Nanobody mutants against a zeta toxin domain protein: a worked example

The target is a zeta toxin domain-containing protein from a Latescibacteria bacterium, and the binder is a nanobody, a single antibody domain of 113 residues. Residues are numbered sequentially along each chain as shown, so the nanobody numbers do not follow an antibody scheme.

Target sequence: MNRLILTVGLPLSGKTTWALEQGWPIVNPDSIRLALHGMPYKQVAEPFVWAIAKCMVRALFLAGHGVVILDATNVTKKRRDDWESDHWQREARVFRATKEECLQRAAAIGRDDLFSMIERMAEAWDFDGADDFPDGSAG

Starting nanobody sequence: QVQLQESGGGLVQAGGSLRLSCAASGNDRYLSLMGWYRQAPGKEREFVAAITRDLVPIYADSVKGRFTISRDNAKNTVYLQMNSLKPEDTAVYYCASISSGYWGQGTQVTVSS

Co-folded model of the target and the binder:
């Protein structure tokens, strides 16, 4: 069974570090944004970014990979539900660093430009493992 | 929808102390992460310190151990206690509602040798 692992976590919560350690293919919307328009975010391009991400995930499974990591914040149920598919089973890997911890990490590396995004993502956070993953595939 | 009023700036000798205050008014939802930035002549505005509504402080490395940020949620006021001041701390200090992008007018801090 094809396994799509959704990271769930705030910016600087450790998602990307964990993903790079696993050895499985990683699909990362930030890399797609860089390739498409060179900016960290462009609202008009967001539908294309996520469409490309889905194509990449599908293609990796068709190429014979059994596990793919979607390395994104994935903090809203709407975003996680968009990844429901007959072609794979979704799993969650949850990074529970708090808003305060992520803000402190941002300050320590000189990335105060991330403060607003961390605040917005923490406010939007609605993850409930039982509701999203009733078969217990959230970790 | 948020107004921020700084006070407490002035001239002080190196090694001295100043306490800045920022009175905030307006919609409480925009007063989550509050803090201070500073801008010296000819330099970019830089982060100094921030504090969450739950009173967790965050500091730039350059001010750790010398500056203390605090917050009185009942008064919607944020304070910056600046000790062991150096000439390099000379700047205009701006209060900010960081997550919402509101800024005060700035208050001048001058540290003489």
């Amino acid at each position: 069974m094809n396994r799509l692992i959704l990271t769930v976590g705030l910016p600087l919560s450790g998602k990307t570090t964990w993903a790079l350690e696993q050895g499985w293919p990683i699909v990362n919307p930030d890399s797609i944004r860089l390739a498409l328009h060179g900016m960290p975010y462009k609202q008009v391009a967001e539908p294309f970014v996520w469409a490309i991400a889905k194509c990449m995930v599908r293609a990796l499974f068709l190429a014979g990979h059994g596990v793919v990591i979607l390395d994104a914040t994935n903090v809203t149920k709407k975003r996680r539900d968009d990844w429901e598919s007959d072609h794979w089973q979704r799993e969650a890997r949850v990074f529970r660093a708090t808003k305060e911890e992520c803000l402190q990490r941002a300050a320590a590396i000189g990335r105060d430009d991330l403060f607003s995004m961390i605040e917005r993502m923490a406010e939007a956070w609605d993850f409930d493992g039982a509701d999203d993953f009733p078969d217990g595939s959230a970790g | 929808q948020v107004q921020l009023q700084e006070s407490g700036g002035g001239l002080v000798q190196a090694g001295g102390s100043l306490r800045l205050s920022c009175a905030a008014s307006g919609n409480d939802r925009y007063l989550s992460l509050m803090g201070w930035y500073r801008q010296a002549p000819g330099k970019e505005r830089e982060f100094v310190a921030a504090i969450t509504r739950d009173l967790v402080p965050i500091y730039a490395d350059s001010v750790k151990g010398r500056f203390t940020i605090s917050r009185d949620n009942a008064k919607n006021t944020v304070y910056l206690q600046m000790n062991s001041l150096k000439p390099e701390d000379t700047a205009v200090y701006y209060c900010a509602s960081i997550s919402s992008g509101y800024w005060g007018q700035g208050t001048q801090v001058t540290v003489s040798s």

The site lies on helices of the target. Two of its residues, L103 and F115, offer greasy surface, and around them stand several acidic residues: E100, D112, E119 and E123. Q104, A107, A108, S116 and R120 fill in the rest.

In the starting model, the nanobody reaches this surface with all three of its binding loops and part of its framework. In the first loop, binder S32 hydrogen-bonds to target E119 and L33 packs against F115. In the second, I58 lies on L103 and Q104, and V56 on E100, while D54 places a negative charge near that same glutamate. In the third, I98 packs against F115. From the framework, Y37 hydrogen-bonds to D112 and F47 packs on D112 and F115.

The structures and the outcomes alike are computed, not measured: each verdict is a prediction drawn from a modelled complex of target and nanobody. Whether any of these proteins really binds is unknown. Each mutant is compared with the current lead, the best design up to that point, which at first is the starting nanobody.

The first mutant combined L33T, Y59L and I98L. The modelled interface deteriorated sharply, and the starting design remained the current lead. In that lead, L33 and I98 both pack on target F115, while Y59 only grazes A107. With the edits in place the model no longer gave a trustworthy position for any of the three. Threonine is smaller and more polar than leucine, so L33T may have weakened the greasy contact with F115, but the three edits cannot be separated.

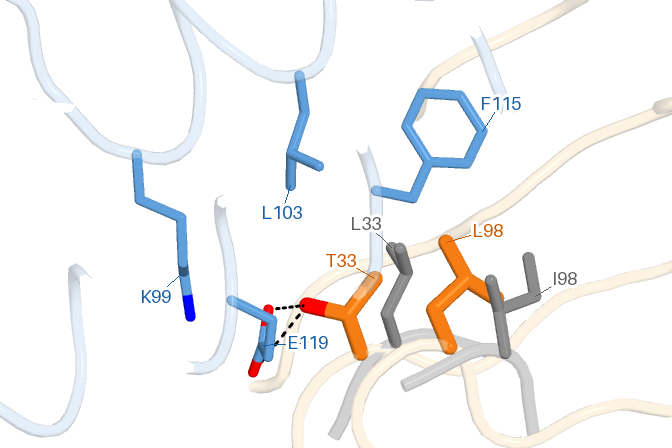
Close-up of L33T and I98L near target L103, F115 and E119, with the old side chains in gray, the new ones in orange and the target's residues in blue. Throughout, dashed lines are the polar contacts of just the one model drawn; a bond that most other predictions lack is treated as absent in the text.

The second mutant carried S32D, L33I and S99V. It was strongly disfavored by the calculation, so the lead did not change. Binder S32 had hydrogen-bonded to target E119, L33 had packed on F115, and S99 had touched S116 and E119 only lightly. None of the replacements could be placed reliably. A likely contributor is S32D, which brings a negative charge towards a glutamate that the original serine could hydrogen-bond.

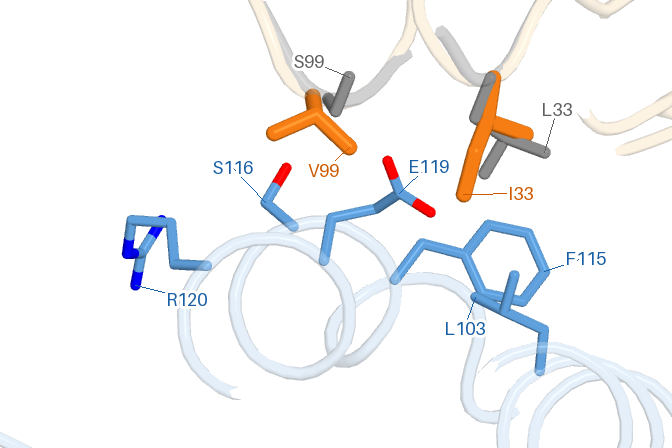
Close-up of L33I and S99V, laid onto the earlier design's pose, near target F115, S116 and E119.

The next mutant joined S32R, L55G and S99V. The modelled interface improved, and all three edits were carried forward into a new current lead. At position 32, the hydrogen bond to target E119 gave way to a salt bridge between R32 and E123. V99 now packed on E119, where S99 had made only light contact. Position 55 had no steady contact with the target before or after. The gain plausibly owes something to arginine's positive charge facing an acidic patch, though the share of each edit is unknown.

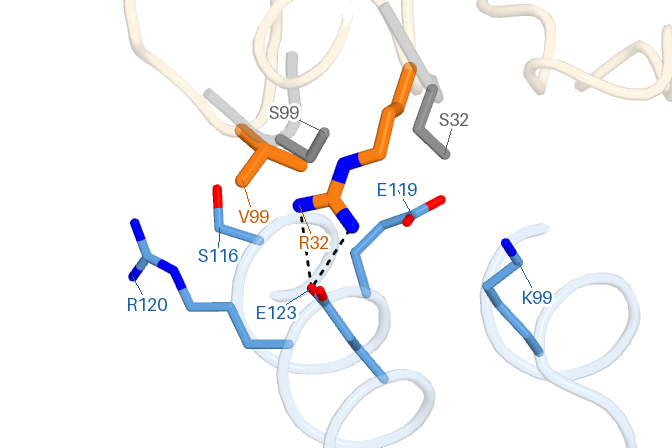
Close-up of S32R and S99V near target S116, E119 and E123.

Next came I58G with I98W. The calculation marked this mutant down heavily, and the current lead stood. Binder I58 had covered target L103 and Q104, and I98 had packed on F115; neither new residue was positioned with any certainty. Glycine has no side chain with which to cover L103, while tryptophan is much bulkier than isoleucine, so one edit may have left a gap and the other a crowd. The pair does not show which mattered more.

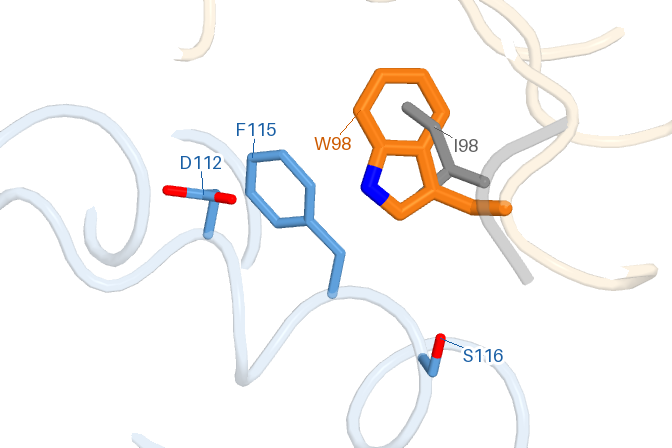
Close-up of I98W, laid onto the earlier design's pose, near target D112, F115 and S116.

A further mutant paired R32N with T52H. Its modelled interface was far poorer than the lead's, and neither edit was kept. R32 had formed the salt bridge with target E123, and T52 had brushed against E100 and L103. The model was unsure of both replacements. Asparagine is neutral and cannot form a salt bridge with E123, which is a probable part of the loss; the effect of histidine at 52 cannot be read separately.

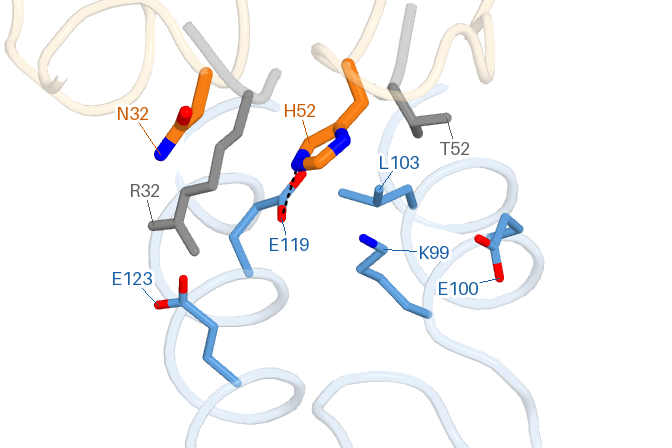
Close-up of R32N and T52H near target E100, L103, E119 and E123.

L33F and I58V were then tried together. This mutant too was strongly disfavored, leaving the lead as it was. Yet the edited positions kept their partners: F33 still packed on target L103, F115 and E119, as L33 does in this lead, and V58 still lay on L103 and Q104. Elsewhere, binder D54 gained a salt bridge with target K99, while V99 lost its packing on E119. That one lost contact may have contributed, but the contacts do not account for so large a drop.

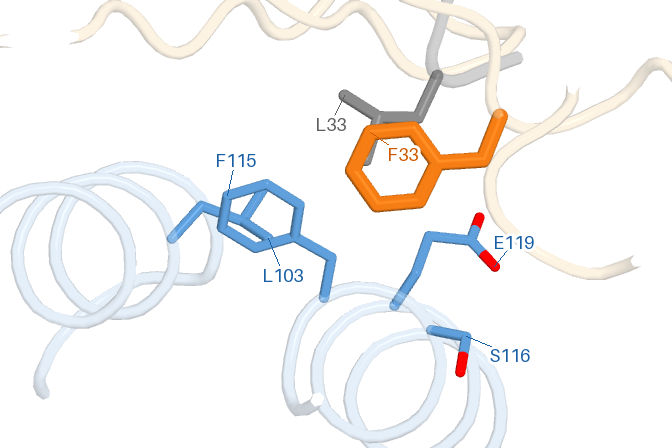
Close-up of L33F near target L103, F115, S116 and E119.

In the second loop, T52P was combined with P57N. The outcome was a steep deterioration, and the current lead was retained. Both original residues sit at the margin of the contact, T52 lightly touching target E100 and L103, and P57 lightly touching Q104. Neither replacement had a dependable position in the model. Proline stiffens a backbone, so adding one at 52 and removing one at 57 may have altered the loop that presents V56 and I58.

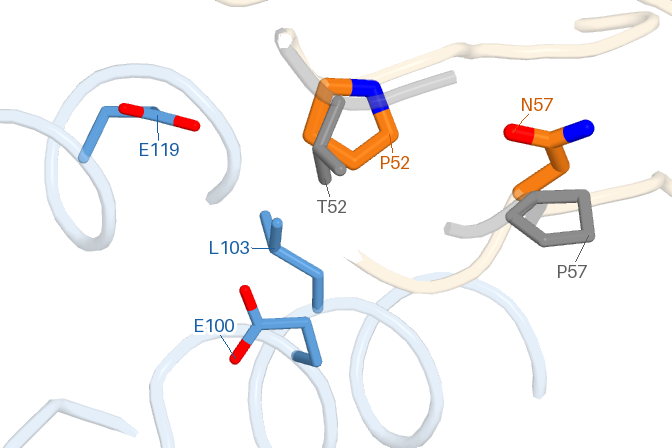
Close-up of T52P and P57N near target E100, L103 and E119.

The mutant with L33H and I98Y followed. The calculation rated it far below the lead, which therefore stayed in place. Binder L33 had packed on target L103, F115 and E119, and I98 on F115. After the edits, the model could not settle either side chain. Both new residues are rings carrying polar groups, and they may suit this greasy part of the site less well than the aliphatic side chains they replaced.

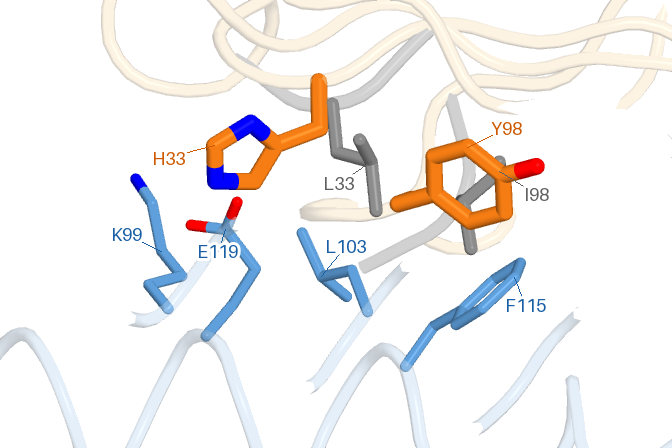
Close-up of L33H and I98Y, laid onto the earlier design's pose, near target L103, F115 and E119.

Another mutant brought together Y30D and D54G. It was favored by the calculation, and both edits entered the new current lead alongside S32R, L55G and S99V. Neither position had a steady contact to lose: Y30 made none, and D54 merely held its negative charge near target E100. Glycine removed that charge. Meanwhile binder R29, itself unedited, gained a salt bridge with E123, the glutamate already paired with R32. Less repulsion and better charge pairing would fit the improvement, but the edits were not tested apart.

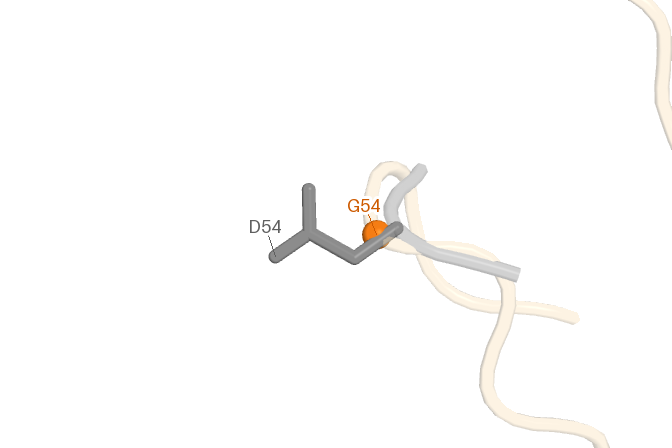
Close-up of D54G, where no target residue is close enough to be drawn.

R29N and T52M were tested on this lead. The modelled interface worsened greatly, and the lead was unchanged. N29 had no steady contact, so the salt bridge from R29 to target E123 was gone. M52, by contrast, packed on E100 and L103, which T52 had only grazed. R32 gained a salt bridge with E119 and Y37 packed on D112, but L33 lost its packing on L103 and I58 its packing on Q104. The new contacts evidently did not compensate, perhaps because a charge pair and some greasy packing were lost together.

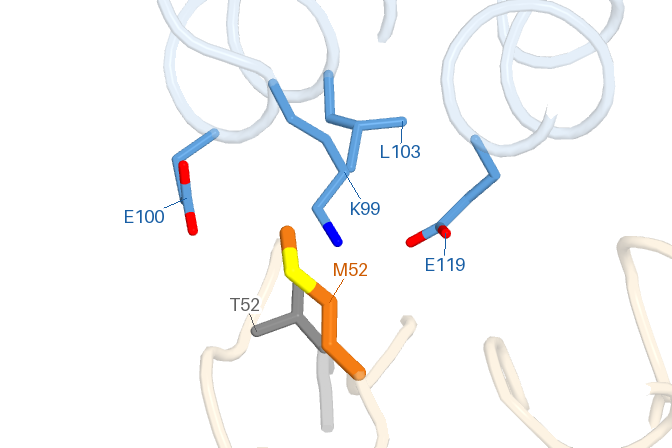
Close-up of T52M near target E100, L103 and E119.

The triple mutant R32N, L33D and I98T came next. It fared far worse than the current lead, and nothing was carried forward. The edits replaced the arginine bridged to target E123, the leucine packed on L103, F115 and E119, and the isoleucine packed on F115. None of the new residues was placed with confidence. Aspartate at 33 puts a negative charge beside greasy residues and a glutamate, a plausible source of trouble, though the other two edits also removed useful chemistry.

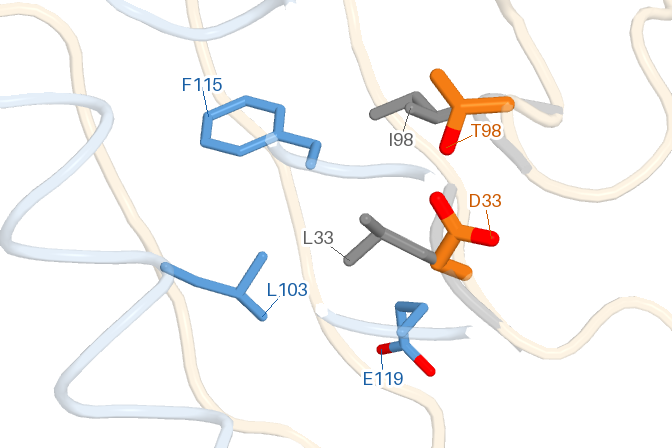
Close-up of L33D and I98T, laid onto the earlier design's pose, near target L103, F115 and E119.

Another triple mutant held R32K, I58T and I98F. Again the calculation was strongly against it, and the lead persisted. R32 had bridged to target E123, I58 had packed on L103 and Q104, and I98 on F115; all three replacements were left without a reliable position. Lysine keeps the positive charge, so loss of charge at 32 cannot be the explanation. Threonine at 58 is smaller and more polar than isoleucine and may have covered L103 less well.

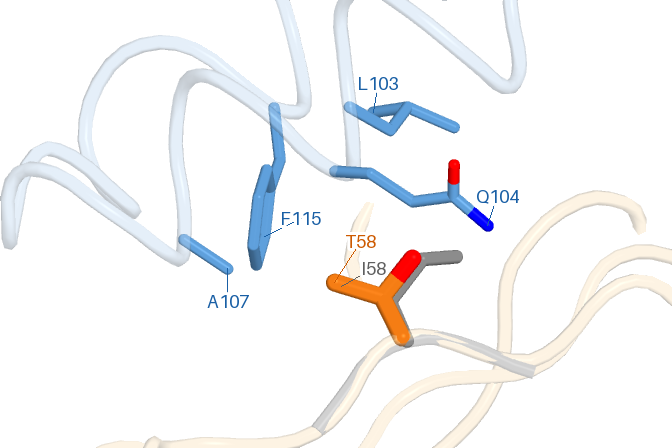
Close-up of I58T, laid onto the earlier design's pose, near target L103, Q104, A107 and F115.

L33M was then paired with Y59R. The modelled interface deteriorated sharply, and the current lead held. This is not what the contacts would suggest. M33 packed on the same target residues as L33, namely L103, F115 and E119. R59 lightly touched Q104 and A107, where Y59 had touched only A107, and Y37 gained packing on D112. Nothing listed was lost, so the cause remains open.

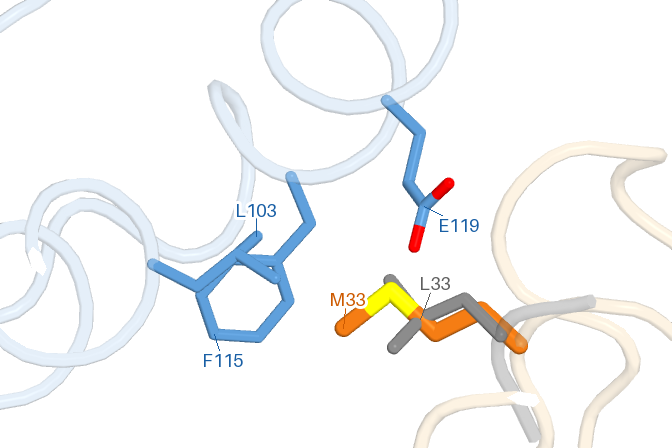
Close-up of L33M near target L103, F115 and E119.

The mutant carrying L33N and V99H was also strongly disfavored, and the lead was kept. L33 had its usual packing on target L103, F115 and E119. V99 had packed on E119 while its backbone hydrogen-bonded to S116. Neither asparagine nor histidine could be located securely. Asparagine's polar amide is a poor match for L103 and F115, which may explain part of the result; the contribution of V99H is not isolated.

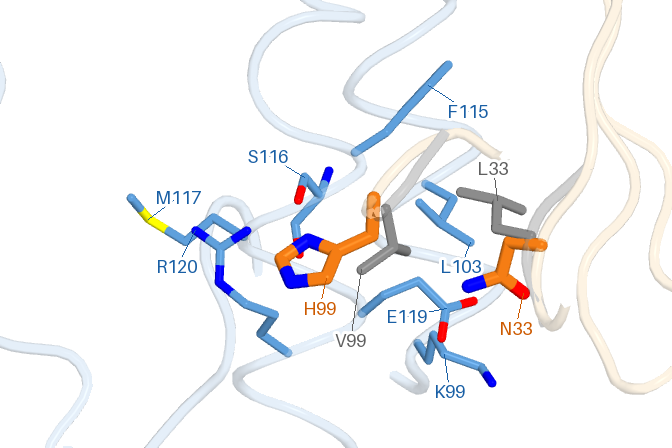
Close-up of L33N and V99H, laid onto the earlier design's pose, near target L103, F115, S116 and E119.

R29I, P57I and I58L were combined in one mutant. The modelled interface deteriorated, though less severely than in the other failures, and the lead was not replaced. I29 had no steady contact, ending the salt bridge to target E123. I57 gained a hydrogen bond from its backbone to Q104, and L58 packed on F115 as well as L103 and Q104. L33, however, lost its packing on L103. Losing the charge pair at 29 may have outweighed the added contacts.

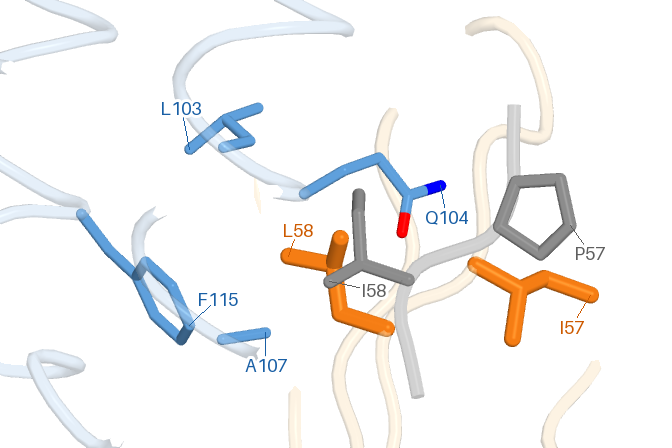
Close-up of P57I and I58L near target L103, Q104, A107 and F115.

The best design overall is therefore the mutant that added Y30D and D54G to S32R, L55G and S99V. Its predicted interface is far better than the starting one, and the model holds it with moderate confidence.

Final nanobody sequence: QVQLQESGGGLVQAGGSLRLSCAASGNDRDLRLMGWYRQAPGKEREFVAAITRGGVPIYADSVKGRFTISRDNAKNTVYLQMNSLKPEDTAVYYCASIVSGYWGQGTQVTVSS

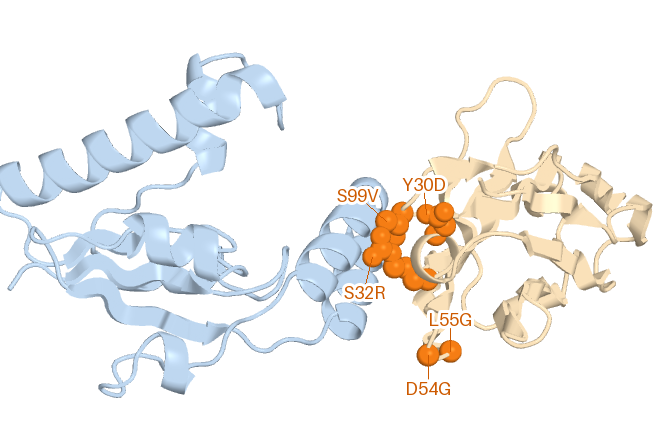
The whole final complex, with the target in pale blue, the nanobody in pale orange and the side chains that differ from the start as orange spheres.

Taken together, the predictions favor a binder with a greasy center and positive charge at its edge. The center is carried by L33, I58 and I98, which cover target L103 and F115, helped by F47. Every replacement tried at these three positions came in a disfavored mutant, including close relatives such as isoleucine or methionine at 33, valine or leucine at 58, and leucine at 98. Since each arrived with other edits, the safest reading is to keep the original residues, not that each substitution is harmful alone.

At the edge, arginines at 29 and 32 suit the acidic E119 and E123. Neutral replacements at both positions, and lysine at 32, appeared only in disfavored mutants. Valine at 99 is supported by its packing on E119, though it was also present in one early mutant that fared badly. Near E100, the calculation favors avoiding a negative charge at 54, with the caution that D54G was tested only alongside Y30D. V56 and Y37, which contact E100 and D112, were never varied. Finally, T52, P57 and Y59 touch the target only lightly, yet no mutant that changed them was favored, so they are better left alone until single edits can separate their effects.